Engineer: The target is the Co2+/Mg2+ efflux protein ApaG from Flavobacteriia, and the binder is a nanobody.
Target sequence: MTRKTINNIKISVKTNFRDDVSDVNHGSYLYNYRIVIQNLGINEIQLLRRYWKIEHLNHGASIVSGEGVVGEQPILQQNEVFAYMSGCQMIAPIGRMSGYYTFKDLVTGEVFPVEIPAFQLVYPAIMN
Starting nanobody: QVQLVETGGGSVQAGDSLTLSCAASERISSLDYMGWYRQVPGKEREPVAALLLFDDSINYADSVEGRFTISRDNAKNTMYLRMSSLKPEDTAVYYCAALALQSDERFYKYWGQGTQVTVSS
Everything said here about structure or outcome is computed, judged from modelled interfaces and not from any experiment. Residues are numbered sequentially along each chain. Trial 1 makes one change in the binder's CDR3 loop, F107→P. What does F107 do beforehand?

Analyst: It lays an aromatic ring against the target's A83 and Y84, on a strand. With proline there, the design ranks far lower, and the starting design stays the working design. The model no longer settles on a confident placement for P107. Proline gives up the ring, which may matter in this setting, though the contacts don't settle the cause.

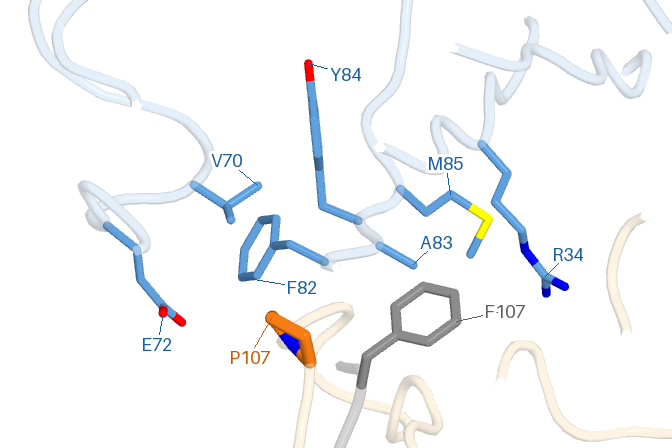
Close-up of F107→P, with the old side chain in gray, the new one in orange and target residues including A83, Y84 and M85 in blue. Here and below, any dashes link polar atoms that lie close in one sampled model; only those that persist from model to model count as bonds in the text.

Engineer: Trial 2 joins two changes, L52→N/E105→G. What are those residues touching?

Analyst: L52, in CDR2, packs against the target's V36 and V81. E105, in CDR3, rests on M85. Together the changes are predicted to boost binding by a large margin, so the double variant becomes the working design. N52 now hydrogen-bonds to the target's Q38, while G105 makes only slight contact with M85. Elsewhere, the binder's A50 gains contact with N79, and F107 with R34. Asparagine probably gives polar Q38 a partner that leucine can't, but the pair was tried together, so neither change can claim the gain.

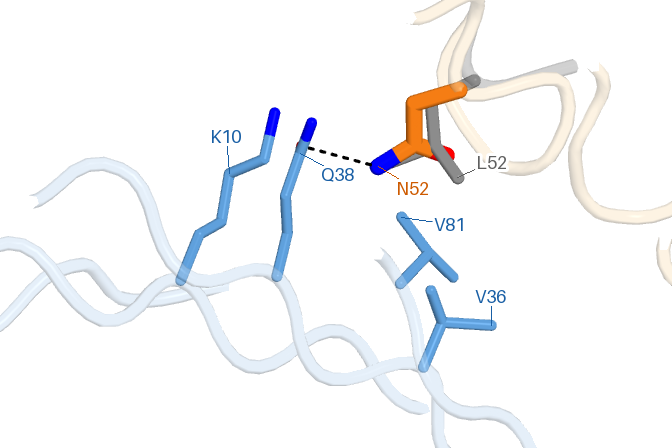
Close-up of L52→N beside the target's K10, V36, Q38 and V81.

Engineer: Trial 3 turns to CDR1, with Y33→I. What is the tyrosine's role?

Analyst: Y33 packs on the target's V81. Isoleucine is also hydrophobic, yet this variant underperforms the working design in silico by a wide margin and is dropped. I33 has no reliable modelled position. Since greasy character is kept, the missing aromatic ring is the likelier loss.

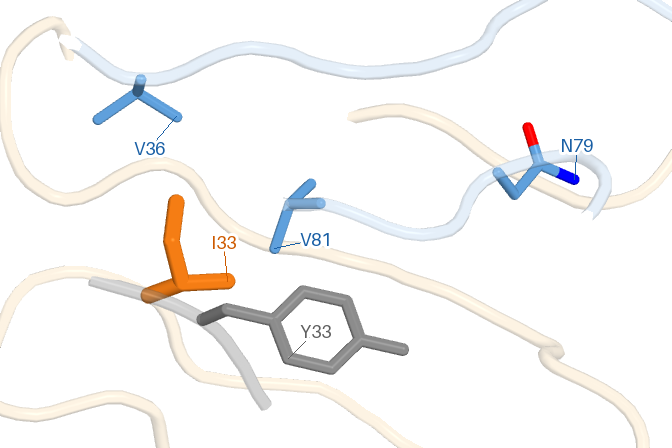
Close-up of Y33→I near the target's V36, N79 and V81.

Engineer: Trial 4 is F54→M, in CDR2. How much does F54 cover?

Analyst: A great deal: it packs against the target's M1, S12, V13, K14, R34 and V36. Methionine there is predicted to impair binding severely, so F54 stays. The model can't place M54 confidently. Methionine is hydrophobic but flexible and without a ring, so it may not replace the phenylalanine's broad, flat surface.

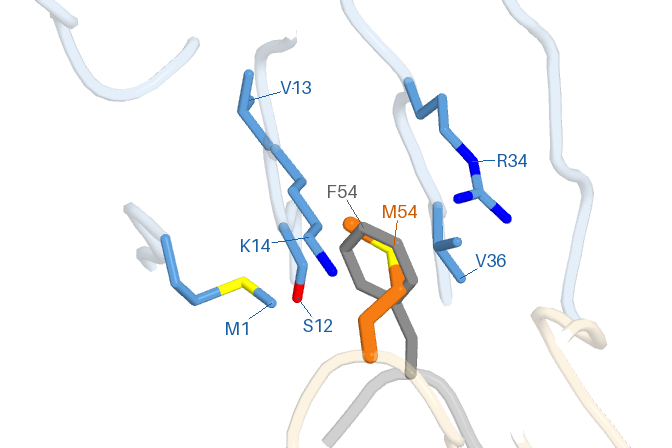
Close-up of F54→M among the target's M1, S12, V13, K14, R34 and V36.

Engineer: Trial 5 pairs a CDR1 change with a CDR3 change, D32→P/L101→K. What is at stake?

Analyst: D32 forms a salt bridge with the target's R34, and L101 packs on M85. The double variant ranks far below the working design, which carries on unchanged. Neither new residue has a trustworthy placement. Proline can't supply the acid's charge, and lysine puts a charge where a hydrophobic side chain met methionine. Either could hurt, and this trial can't separate them.

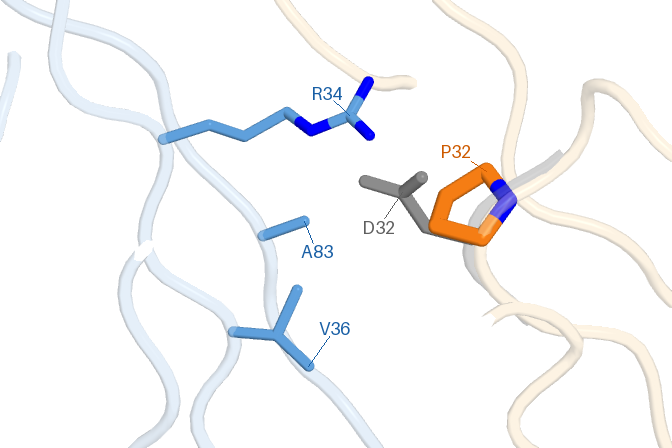
Close-up of D32→P, laid onto the earlier design's pose, near the target's R34, V36 and A83.

Engineer: Trial 6 combines two changes already seen singly, Y33→I/F54→M. Do they fare differently as a pair?

Analyst: In the working design, Y33 still sits on V81, and F54 still spans the patch from M1 to V36. The pair is predicted to diminish binding greatly, as each change does alone, and it isn't kept. Both new side chains lack a confident position. Removing two aromatic rings at once plausibly leaves the hydrophobic contacts short, with no sign that one change rescues the other.

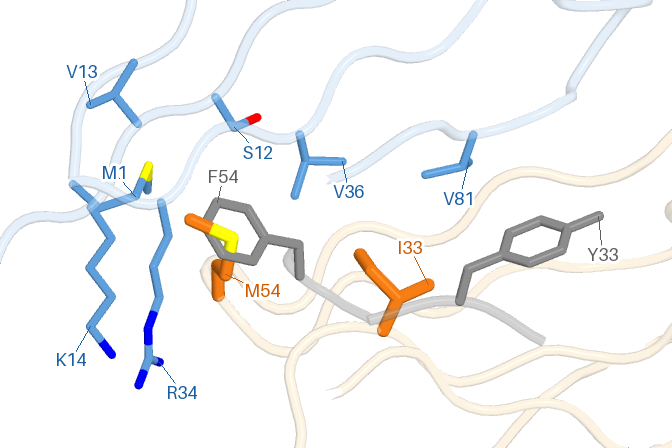
Close-up of Y33→I/F54→M, with target residues including M1, V13, R34, V36 and V81.

Engineer: Trial 7 is N52→Q, in CDR2. That keeps the amide and lengthens the side chain.

Analyst: N52 is hydrogen-bonded to the target's Q38. Despite the similar chemistry, the glutamine variant ranks much lower, and N52 remains. No dependable pose emerges for Q52. With the amide retained, the extra length is the probable problem.

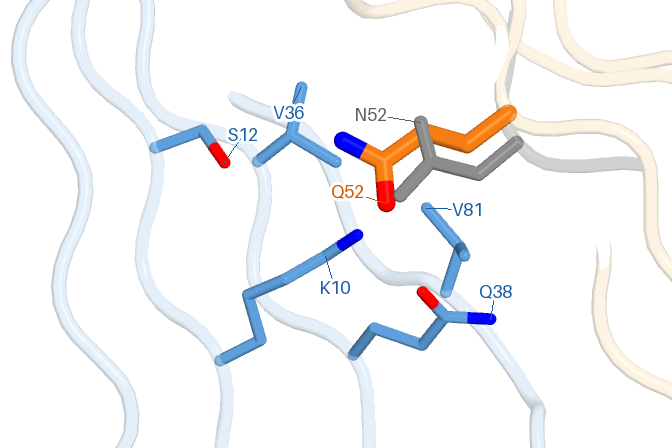
Close-up of N52→Q beside the target's K10, S12, V36, Q38 and V81.

Engineer: Trial 8 returns to position 54 with F54→Y, which keeps the ring and adds a hydroxyl.

Analyst: The phenylalanine being replaced covers M1, S12, V13, K14, R34 and V36. Tyrosine in its place underperforms in silico, again by a large margin, so the working design doesn't change. Y54 isn't confidently placed. A ring alone is evidently not enough in the model; the added size and polarity of the hydroxyl may be poorly tolerated here.

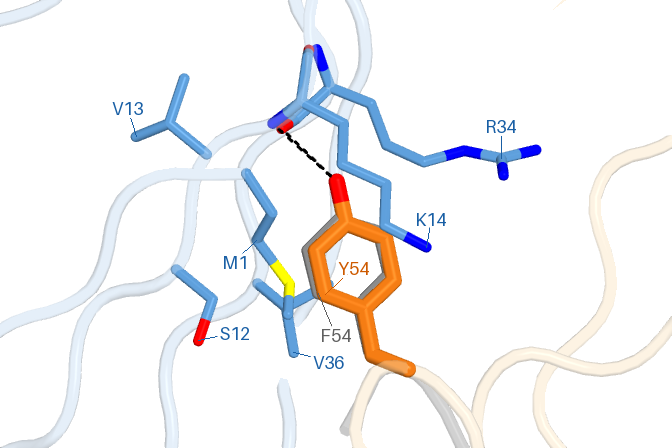
Close-up of F54→Y, with the target's M1, S12, V13, K14, R34 and V36.

Engineer: Trial 9 is L101→T, in CDR3. What does the leucine contribute?

Analyst: It packs on the target's M85. The threonine variant is predicted to impair binding badly and goes no further. T101 retains only a trace of the M85 contact, although D32 now packs on R34 elsewhere. Threonine is smaller and more polar than leucine, which probably weakens the hydrophobic contact.

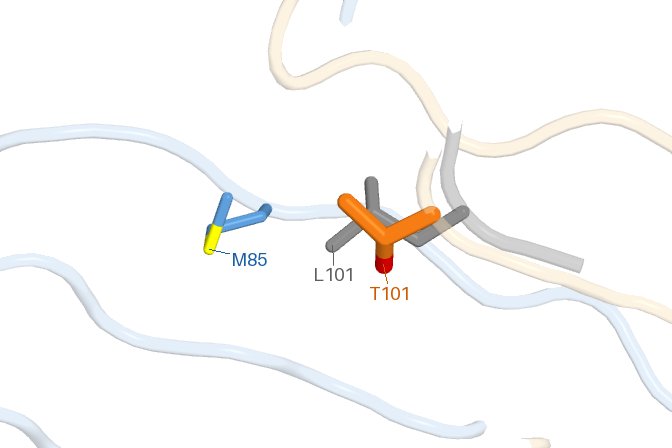
Close-up of L101→T next to the target's M85.

Engineer: Trial 10 puts an amide at position 54, F54→Q. Could a polar residue suit the K14 and R34 side of that patch?

Analyst: F54 packs on both, as well as on M1, S12, V13 and V36. The glutamine variant ranks far lower, and phenylalanine stays. Q54 does hydrogen-bond to K14 and still packs on V36, but its other listed contacts are gone. The binder's N59 also loses its hydrogen bond to Q38. One polar contact probably can't repay so much lost packing.

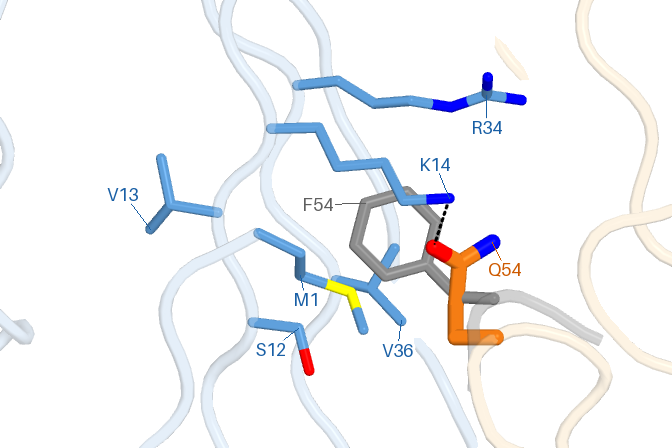
Close-up of F54→Q among the target's M1, S12, V13, K14, R34 and V36.

Engineer: Trial 11 changes the neighboring CDR2 residue, D55→H. What does the aspartate hold?

Analyst: D55 forms salt bridges with the target's R3 and K10. Histidine is predicted to diminish binding strongly, and D55 is retained. H55 has no confident placement. The likely reason is charge: histidine lacks the negative charge that suits two basic residues.

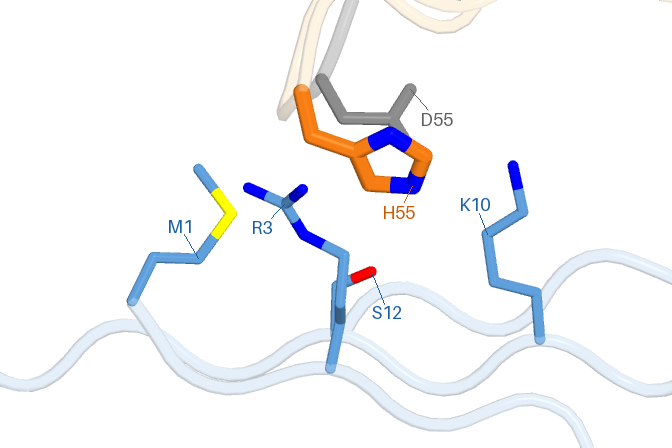
Close-up of D55→H near the target's M1, R3, K10 and S12.

Engineer: Trial 12 goes back to CDR1 with D32→N, nearly the same size but uncharged.

Analyst: D32 pairs with R34 through a salt bridge. The asparagine variant falls far behind the working design in silico, so D32 remains for now. The model gives no firm position for N32. With size almost constant, losing the negative charge opposite arginine is the natural suspect.

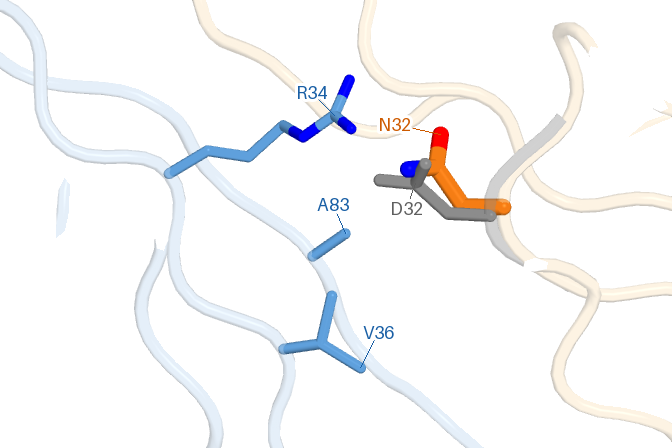
Close-up of D32→N, laid onto the earlier design's pose, with the target's R34, V36 and A83.

Engineer: Trial 13 tries a very different side chain at that position, D32→Y. It also removes the charge.

Analyst: Yes, the salt bridge to R34 is again what is given up. This time the variant ranks higher, a plain gain, and becomes the working design. Y32 both hydrogen-bonds to R34 and packs on it. D55 gains contact with M1, while F54 and F107 lose theirs with R34. Unlike asparagine, tyrosine brings a large aromatic surface, which may compensate for the missing charge.

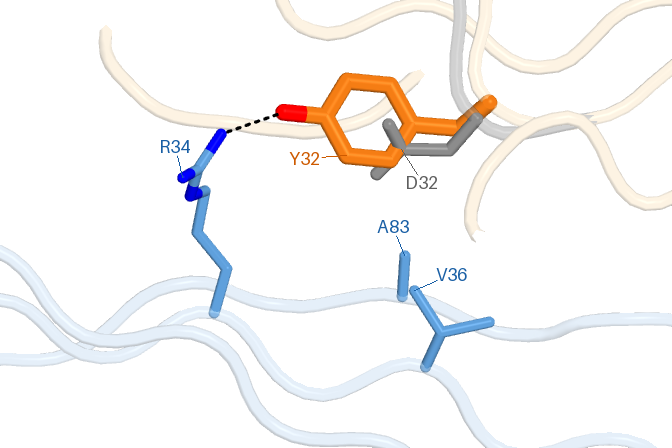
Close-up of D32→Y against the target's R34, V36 and A83.

Engineer: Trial 14 repeats the first change, F107→P, but in the current working design.

Analyst: F107 again packs on A83 and Y84. Here proline outperforms it in silico, clearly though not hugely, and the variant is carried forward. P107 packs on F82 and A83. Elsewhere Y32 reaches A83, N52 reaches V81, and F54 regains R34. The same change failed in the starting design, so its value seems to depend on the surroundings. Positions 32, 52 and 105 have all changed since then, and the contacts don't show which matters.

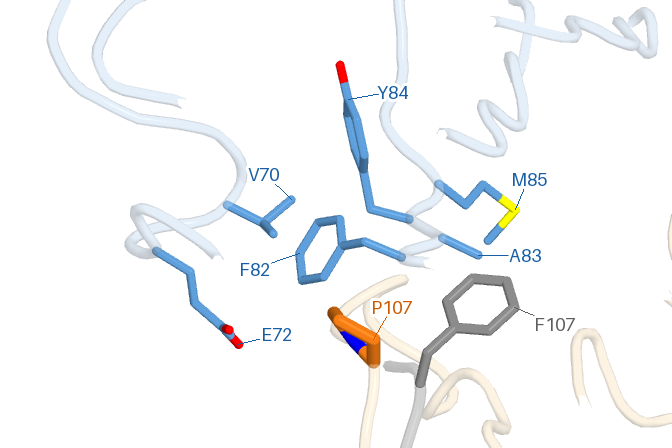
Close-up of F107→P, with target residues including V70, F82, A83, Y84 and M85.

Engineer: Trial 15 makes two adjacent CDR1 changes, Y32→F/Y33→E. What do the tyrosines touch now?

Analyst: Y32 packs on the target's R34 and A83, and Y33 on V81. The double variant is predicted to impair binding heavily and is set aside. Neither F32 nor E33 is placed with confidence. Glutamate would bring a charge to hydrophobic V81, a plausible penalty, but the effect of F32 can't be judged separately.

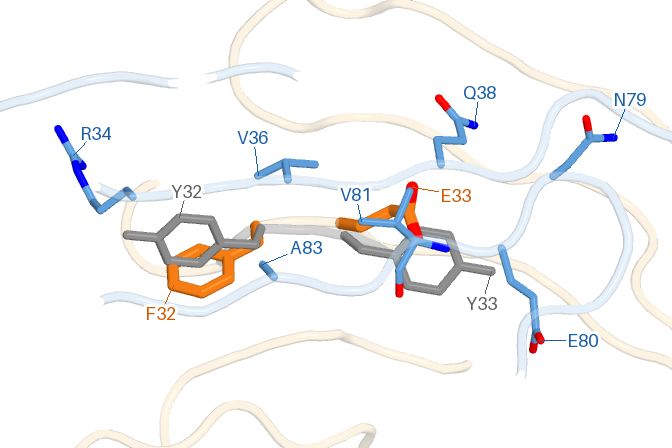
Close-up of Y32→F/Y33→E, laid onto the earlier design's pose, with target residues including R34, V81 and A83.

Engineer: Trial 16 spans CDR2 and CDR3 with F54→N/G105→L.

Analyst: F54 covers the patch from M1 to V36, and G105 shares a backbone-to-backbone hydrogen bond with M85. The combined variant ranks far lower, leaving the working design as it was. Both new residues lack a reliable pose. Small, polar asparagine probably gives up much of the phenylalanine's packing; what leucine does at 105 remains unresolved.

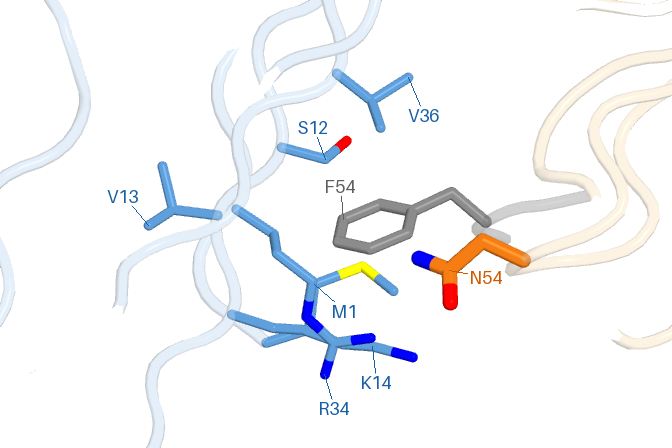
Close-up of F54→N, laid onto the earlier design's pose, among the target's M1, S12, V13, K14, R34 and V36.

Engineer: Trial 17 is N59→K/L101→I, again one change in CDR2 and one in CDR3.

Analyst: N59 hydrogen-bonds to Q38 and packs on N79. L101 now packs on A83, Y84 and M85. The pair is predicted to diminish binding by a wide margin and isn't adopted. Neither K59 nor I101 has a confident position. Lysine swaps a compact amide for a long charged chain, while isoleucine changes only the shape of a hydrophobic residue, but the trial can't divide the blame.

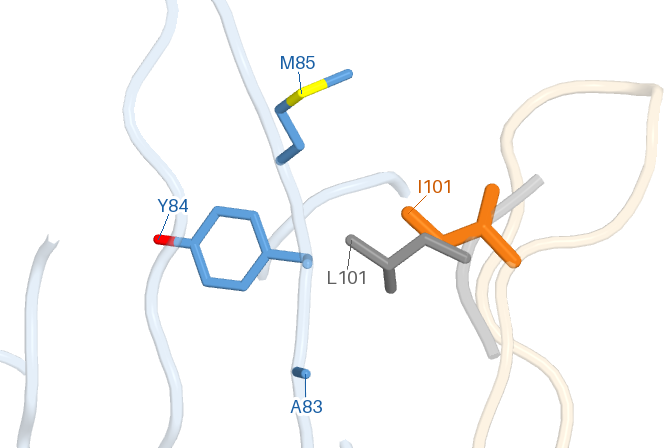
Close-up of L101→I, laid onto the earlier design's pose, with the target's A83, Y84 and M85.

Engineer: Which design finishes best?

Analyst: The one from trial 14, carrying D32→Y, L52→N, E105→G and F107→P. It ranks far above the start, and its interface is modelled with confidence.
Final design: QVQLVETGGGSVQAGDSLTLSCAASERISSLYYMGWYRQVPGKEREPVAALNLFDDSINYADSVEGRFTISRDNAKNTMYLRMSSLKPEDTAVYYCAALALQSDGRPYKYWGQGTQVTVSS

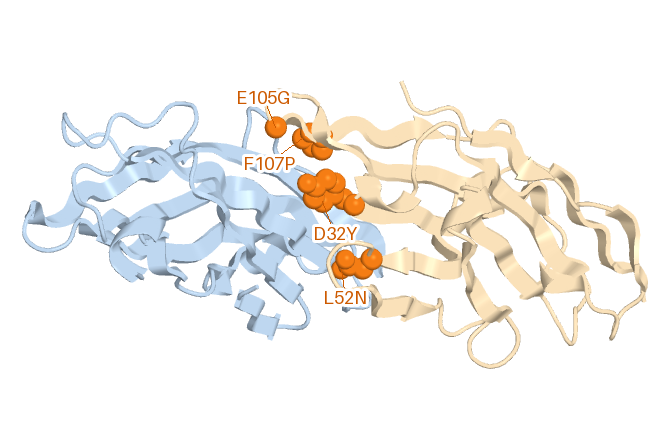
The whole final complex, with the target in pale blue, the binder in pale orange and the side chains that differ from the start as orange spheres.

Engineer: What does this target want from a binder?

Analyst: The predictions favor phenylalanine at 54, over the patch from M1 to V36; methionine, tyrosine and glutamine each fail there alone. They favor aspartate at 55, facing basic K10, and an aromatic residue at 33, against V81. At 32, tyrosine on R34 and A83 does best, while asparagine loses the charge without adding a ring.

Position 52 favors short asparagine, near Q38, over glutamine. Leucine at 101 suits the hydrophobic contact with M85, and threonine is a poor substitute. Proline at 107 helps only in the later setting. Glycine at 105 and asparagine at 59 belong to the best design, but their replacements were tried only alongside other changes, so those preferences are less certain.

What the predictions advise against is trimming or adding polarity at 54, removing the negative charge at 55, and losing the ring at 33. Whether the final design really binds is still unknown.